The target is a bacterial mRNA interferase.

Target sequence: MVLSKMLNKGDICLVNFNPAKKDEIGKLRPAIILSDNQDSTIFATVVVVPLSSLVIEDNQPYRYFISKRQALEKDSDACIYEIRSLSKSRVGDKIGSVTSSELEDIRQALCDLL

Starting binder sequence: SAEEAFKKAAEEGKITEEQAEELANGGGGEEVSKLREKYKDKFTEEDKKLIKVYLEYLLKVDPEAREILKKILS

A model of the two together, with the target as the first chain:
């Protein structure tokens, strides 16, 4: 059963990157949703950028700094090169969001890696 | 398919055959996740090529990701 959920570009959500075992709760990691809500309605997958609480200064364009906010309790890096396409069913609770300026910076970092 | 794309990259010398196999088996993203804790001055040229091959796969081969990414990058 796939529940319909509103996923907005720029949301920071908990995401299950390893749903390997049926009887085991996988570890959730925060990730930034890059798909817009129209794409999220049409496609079974979303595109996300995982966060890491290991902050590495001056590591652009591989990482982009995201300060703690809302329910994201630790300063983090958006790990641009770990950008993932994964099932919407793996996306859990929203815990924060990035600003439009941060979203554009992340988009530019992705462009710089390509 | 993903397996074919990564195998072609290995045949072109962009990644090793072992890396191509790991990308195909892990769904791509898991292999690049191994780089998560490296500082950029520790990325080898092979690490950078691995990232590039993976990103090109998402942009050009993955059926849904390429459509989504074209919009994000436009």
């Amino acid at each position: 059963m796939v529940l319909s959920k509103m996923l907005n570009k720029g949301d920071i959500c908990l995401v299950n990157f390893n749903p390997a075992k049926k009887d085991e709760i996988g570890k959730l990691r925060p990730a930034i949703i890059l798909s817009d809500n129209q794409d999220s309605t049409i496609f079974a997958t979303v595109v996300v950028v995982p966060l890491s609480s290991l902050v590495i200064e001056d590591n652009q364009p591989y990482r982009y700094f995201i300060s703690k906010r809302q329910a994201l309790e630790k300063d983090s890096d958006a790990c641009i090169y770990e950008i993932r396409s994964l099932s919407k069913s793996r996306v859990g609770d929203k815990i924060g969001s990035v600003t439009s300026s941060e979203l554009e910076d992340i988009r530019q970092a992705l462009c710089d890696l390509l | 398919s993903a397996e074919e794309a990564f195998k072609k990259a290995a045949e072109e010398g962009k990644i090793t055959e072992e890396q191509a196999e790991e990308l195909a088996n892990g769904g791509g993203g898991e292999e690049v996740s191994k780089l998560r804790e490296k500082y950029k001055d520790k990325f080898t040229e092979e690490d950078k090529k691995l990232i590039k091959v993976y990103l090109e796969y998402l942009l050009k081969v993955d059926p849904e990701a390429r459509e989504i990414l074209k919009k994000i990058l436009s």

All structures and binding changes described here are computed predictions rather than measurements.

Problem: Sort the binder substitution p.Tyr54Glu into one of three predicted bins: stronger binder, weaker binder, or no change.

Solution: Weaker binder, by prediction. Tyr54, in the binder's fourth helix, hydrogen-bonds to the backbone of target Ile83, and with glutamate the binder cannot be placed reliably. A shorter, charged side chain probably cannot reproduce that interaction. The starting design remains the parent sequence, on which the next variant is built.

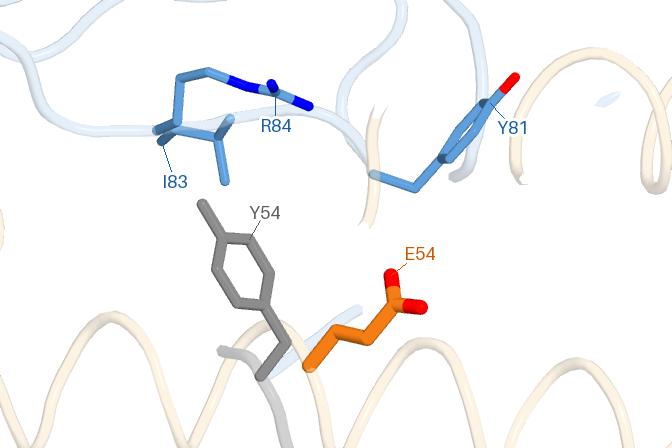
The p.Tyr54Glu site, with the old side chain in gray, the new one in orange, and target Tyr81, Ile83 and Arg84 in blue. Dashes in these pictures mark polar contacts in a single prediction; a bond that most other predictions lack is treated as absent in the text.

Problem: Does p.Leu59Thr disrupt the binder's association with the target?

Solution: No, association is predicted to improve. In helix 4, Leu59 only grazes target Leu114, whereas threonine settles against it. Binder Val32 also gains contact with target Tyr81, and binder Leu55 with target Leu110, so the smaller residue may let the surfaces fit more closely. Thr59 joins the parent sequence.

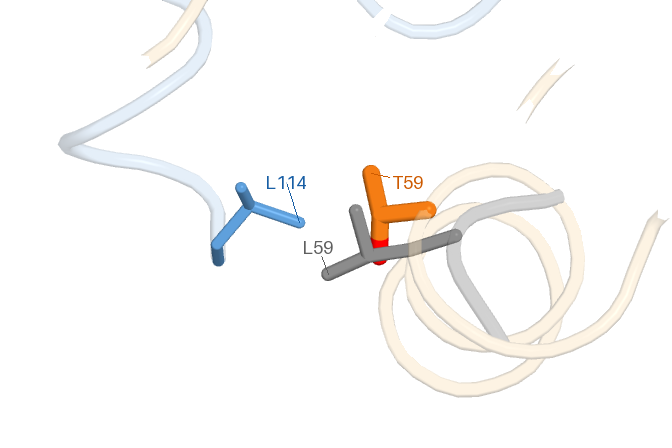
The p.Leu59Thr substitution beside target Leu114.

Problem: Does p.Leu55Glu favour binding or disfavour it?

Solution: It strongly disfavours predicted binding. Leu55, also in helix 4, nestles against target Leu110, Leu113 and Leu114, while the variant has no dependable bound arrangement. Burying a charge among leucines is likely costly. The parent sequence keeps Leu55.

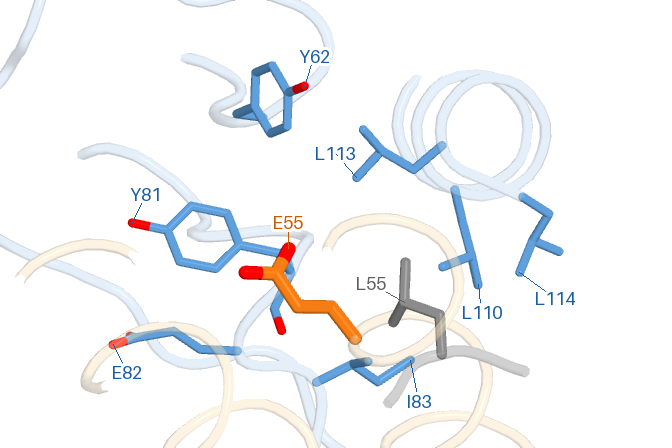
The p.Leu55Glu variant overlaid on the parent pose, near target residues including Leu110, Leu113 and Leu114.

Problem: Should I worry that p.Glu64Tyr might wreck binding?

Solution: No, it seems to leave predicted binding alone. Glu64, in helix 5, rests against target Phe43 and hydrogen-bonds to target Thr45 and the backbone of Ala44 and Thr45. Tyrosine simply leans on Thr45, and some packing elsewhere is lost. Those hydrogen bonds appear dispensable, but with nothing gained, Glu64 stays.

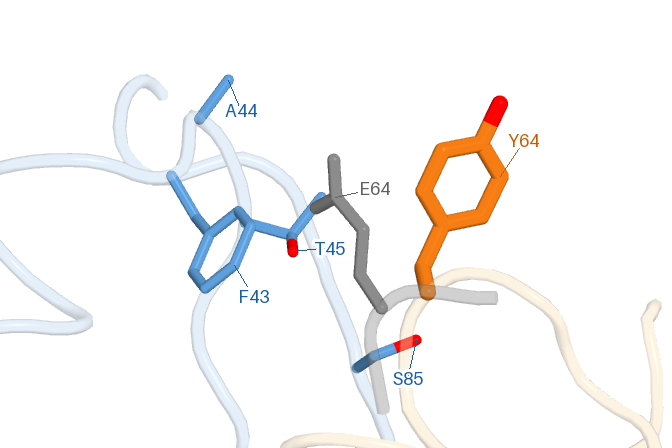
The p.Glu64Tyr substitution with target Phe43, Ala44, Thr45 and Ser85.

Problem: Explain whether the p.Lys71Tyr variant gains or loses predicted affinity compared with the parent sequence.

Solution: It loses a great deal of predicted affinity. Lys71, in helix 5, forms salt bridges with target Asp36 and Asp39. Neutral tyrosine cannot pair with these acids in the same way, which may be why the variant finds no convincing position on the target. Lys71 is retained.

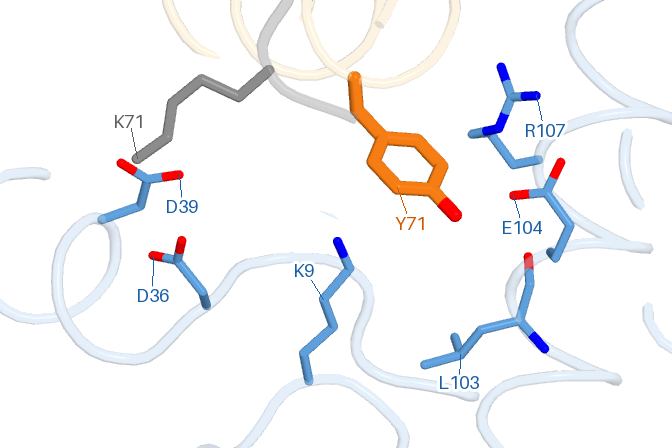
The p.Lys71Tyr variant overlaid on the parent pose, near target residues including Asp36, Asp39 and Arg107.

Problem: Where does p.Glu37Gln belong: stronger binder, weaker binder, or no change?

Solution: No appreciable change is predicted. Neither residue at this helix 3 position makes a persistent target contact, so the charge seems to matter little in this parent sequence. Nearby, binder Ser33 loses its hydrogen bond to target Glu82 without evident cost. Glu37 stays.

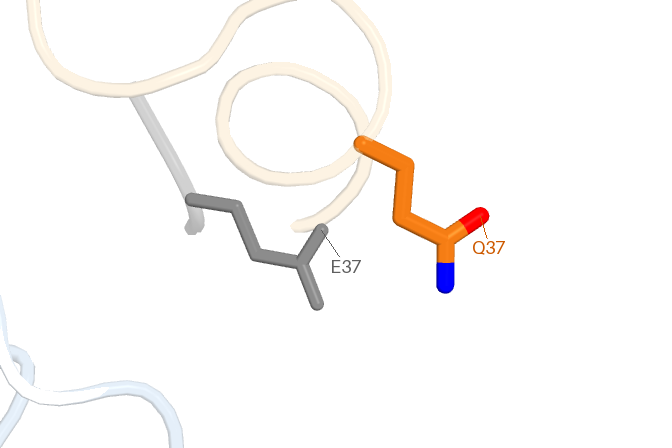
The p.Glu37Gln site, with the parent overlaid on the variant's pose and no target residue close enough to draw.

Problem: With Thr59 in place, does p.Tyr54Glu disrupt association with the target?

Solution: Yes, modelled association is severely disrupted. Binder Tyr54 still hydrogen-bonds to the backbone of target Ile83, and glutamate again leaves the binder's placement uncertain. The same direction in both backgrounds suggests that tyrosine's reach, ring or hydroxyl matters here. It stays.

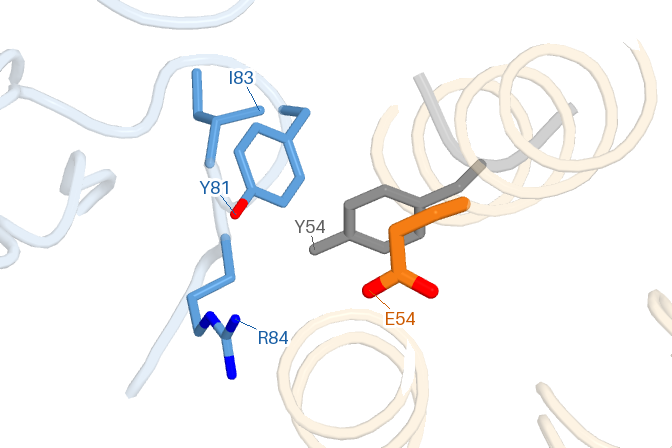
The p.Tyr54Glu substitution beside target Tyr81, Ile83 and Arg84.

Problem: Is binding favoured or disfavoured by p.Glu67Thr?

Solution: Neither, the prediction suggests. Glutamate and threonine both lie against target Phe43 from helix 5, so this contact apparently needs neither length nor charge. Binder Lys71 loses its packing against target Asp39, to little effect. The parent sequence is unchanged.

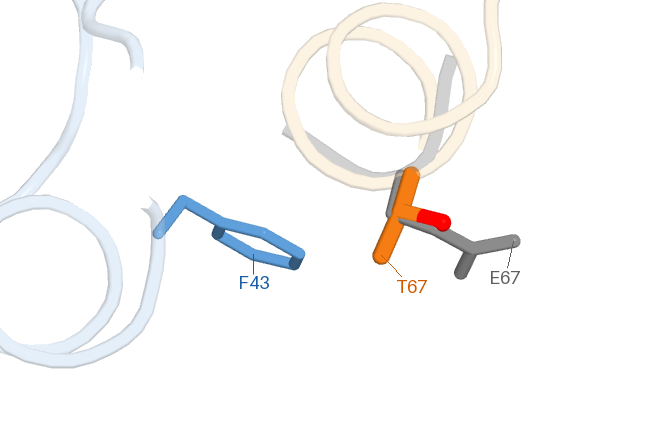
The p.Glu67Thr substitution next to target Phe43.

Problem: I'm worried p.Phe43Ala might wreck binding. Should I be?

Solution: No, computed binding is about the same. The binder's own Phe43, in a loop, contacts target Tyr62 and Tyr81. Alanine still touches both and adds a backbone hydrogen bond to target Asn59. The binder also shifts, and its Ser33 gains a hydrogen bond to target Arg29. This rearrangement may offset the missing ring. Phe43 stays.

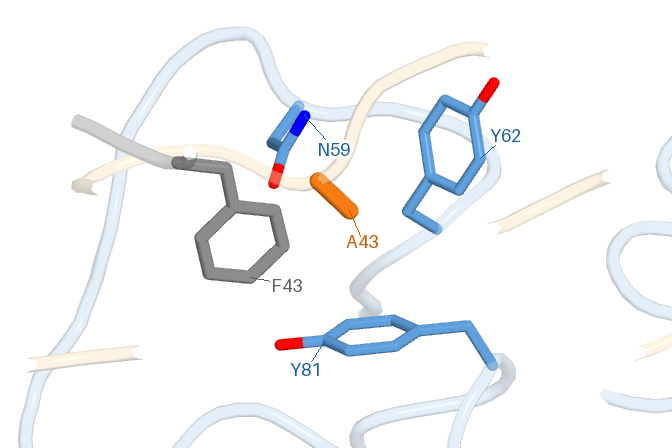
The p.Phe43Ala site with target Asn59, Tyr62 and Tyr81, the parent overlaid on the variant's pose.

Problem: Does the p.Ile72Tyr variant gain or lose affinity relative to the parent sequence?

Solution: Neither; predicted affinity is roughly conserved. Ile72, in helix 5, sits against target Leu34. Tyrosine keeps that contact, reaches target Arg107, and hydrogen-bonds to the backbone of target Leu103 and Arg107. Losses elsewhere, including binder Leu55's contact with target Leu114, may cancel these gains. The substitution is not kept.

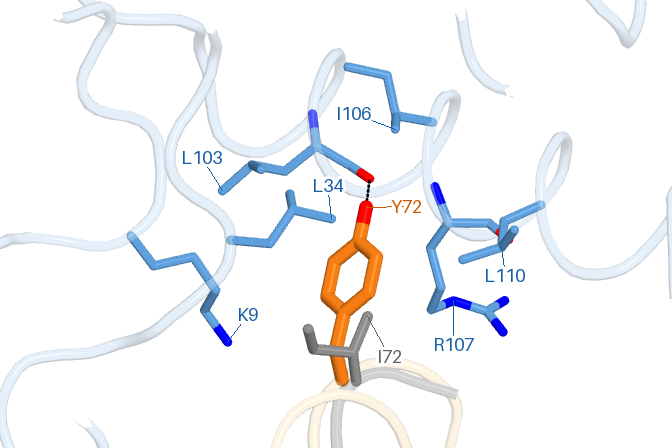
The p.Ile72Tyr substitution among target residues including Leu34, Leu103 and Arg107.

Problem: Sort p.Gly29Leu into a bin: stronger binder, weaker binder, or no change.

Solution: Stronger binder, according to the model. Gly29, in a loop, skims target Arg84, and leucine only brushes target Tyr81, which explains little by itself. The benefit may be indirect: binder Ser33 now meets and hydrogen-bonds to target Tyr81, and binder Glu37 hydrogen-bonds to target Ser52. Binder Arg36 also moves away from the like-charged target Arg29, although binder Val32 loses touch with Tyr81. Leu29 is carried forward.

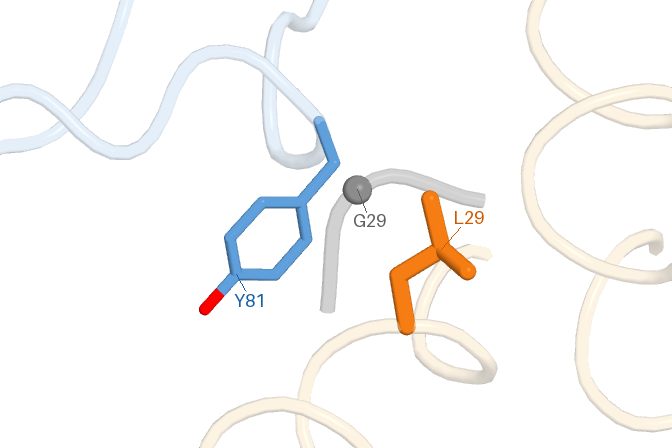
The p.Gly29Leu site near target Tyr81, with the parent overlaid on the variant's pose.

Problem: Does p.Ala2Lys disrupt the binder's association with the target?

Solution: No, predicted association is essentially unaffected. Position 2 lies in helix 1, where neither alanine nor lysine consistently engages the target, so the added charge presumably has no partner. Ala2 stays.

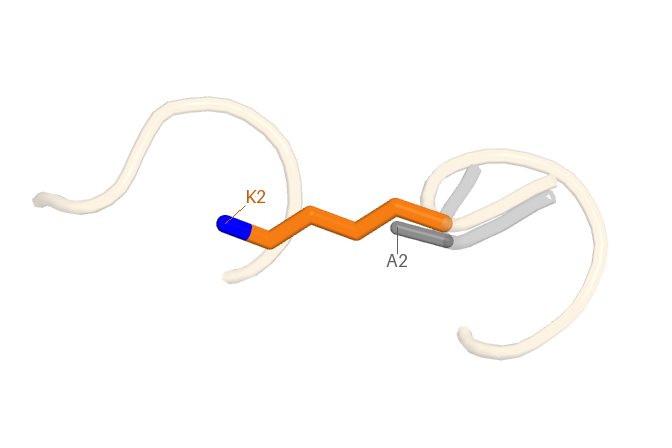
The p.Ala2Lys substitution, with no target residue near enough to show.

Problem: Does p.Leu73Tyr favour binding or disfavour it?

Solution: It is predicted to disfavour binding heavily. Leu73, in helix 5, fits against target Leu110, Cys111 and Leu114, while its backbone hydrogen-bonds to target Arg107. With tyrosine, no trustworthy complex emerges. The larger, more polar side chain probably fits this hydrophobic patch poorly. Leu73 is retained.

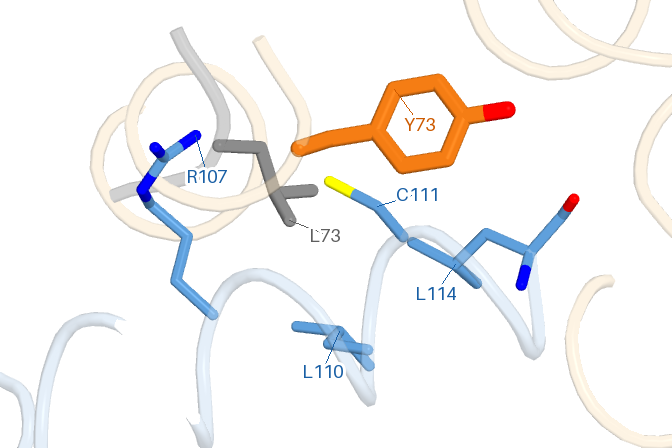
The p.Leu73Tyr substitution with target Arg107, Leu110, Cys111 and Leu114.

Problem: Should I worry that p.Phe43Tyr might wreck binding?

Solution: No, it is expected to enhance binding greatly. In the current parent sequence, binder Phe43 touches target Asn59, Tyr62 and Tyr81. Tyrosine preserves these contacts, reaches target Arg63 and hydrogen-bonds to Tyr81. Binder Val32 regains Tyr81 and binder Glu37 meets target Ile56, though binder Glu30 approaches the like-charged target Glu82. Since alanine is tolerated in an earlier background, the gain plausibly comes from the new hydroxyl more than from bulk. Tyr43 joins the parent sequence.

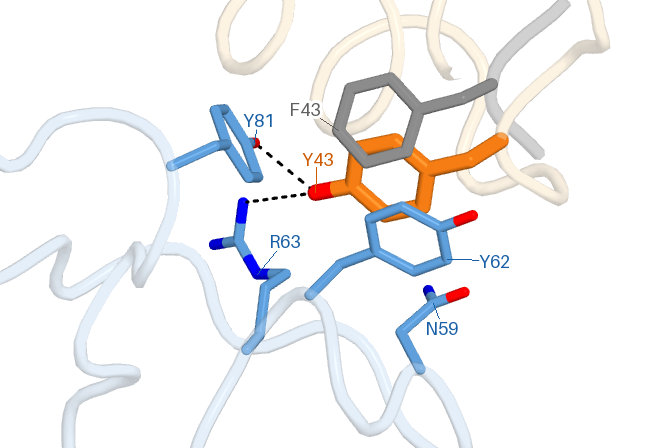
The p.Phe43Tyr substitution with target Asn59, Tyr62, Arg63 and Tyr81.

Problem: Explain whether the p.Ala65Val variant gains or loses predicted affinity against the parent sequence.

Solution: Computed affinity falls sharply. Ala65, in helix 5, scarcely reaches target Ser85, whereas valine presses against target Val47. Other contacts appear, including a hydrogen bond from binder Asp62 to target Ser85, but binder Val32, Leu55 and Ile68 part from target Tyr81, Leu110 and Asp39, respectively. Branched valine may nudge the helix out of place, though the contacts do not clearly explain so large a loss. Ala65 stays.

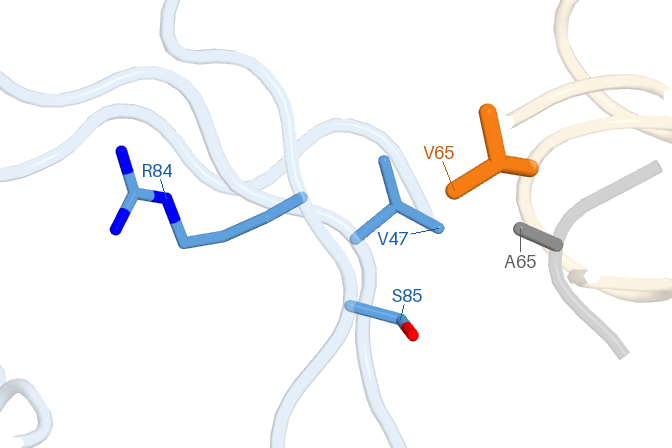
The p.Ala65Val substitution near target Val47, Arg84 and Ser85.

Problem: Which bin suits p.Gly28Ser: stronger binder, weaker binder, or no change?

Solution: No real change is predicted. At this loop position, glycine and serine both make only glancing contact with target Arg84, and the hydroxyl seems to add nothing useful. Gly28 stays.

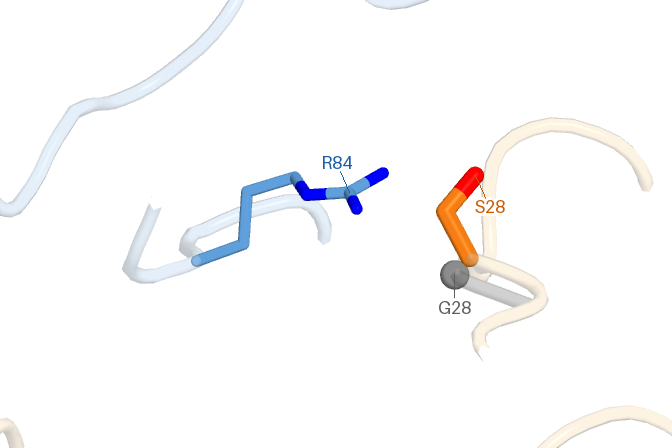
The p.Gly28Ser substitution beside target Arg84.

The best design overall carries p.Gly29Leu, p.Phe43Tyr and p.Leu59Thr. It has a confidently modelled interface and is predicted to bind far better than the starting design.

Final binder sequence: SAEEAFKKAAEEGKITEEQAEELANGGGLEEVSKLREKYKDKYTEEDKKLIKVYLEYLTKVDPEAREILKKILS

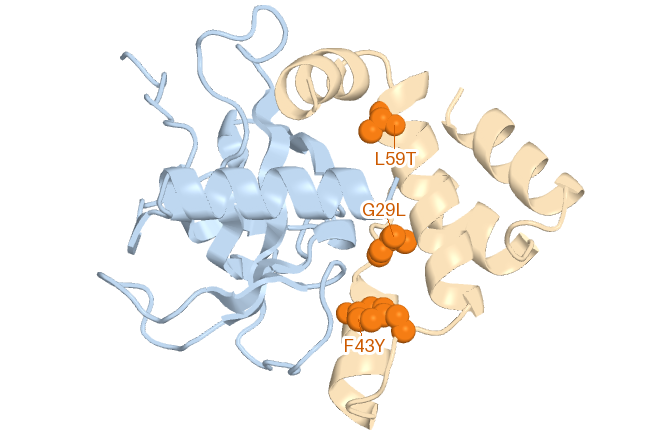
The final complex, with the target in pale blue, the binder in pale orange, and the side chains from p.Gly29Leu, p.Phe43Tyr and p.Leu59Thr as orange spheres.

The predictions favour a binder that covers the target's hydrophobic patch of Leu110, Leu113 and Leu114 with leucines at positions 55 and 73, and a compact threonine at 59. Around target Tyr62 and Tyr81, they favour a ring that can also hydrogen-bond, supplied by binder Tyr43. Binder Leu29, Val32 and Ser33 all rest against that same Tyr81 in the final model. Binder Tyr54, bonded to the backbone of target Ile83, is worth keeping. So is binder Lys71, although its salt bridges to target Asp36 and Asp39 are not among the final contacts.

The predictions argue against glutamate at binder positions 54 and 55, tyrosine at 71 and 73, and valine in place of the small Ala65. The substitutions tried at 2, 28, 37, 64, 67 and 72 make little difference. Extra contacts alone are no guarantee: the models favour side chains that add to the network around target Tyr81 while leaving the leucine patch snugly covered.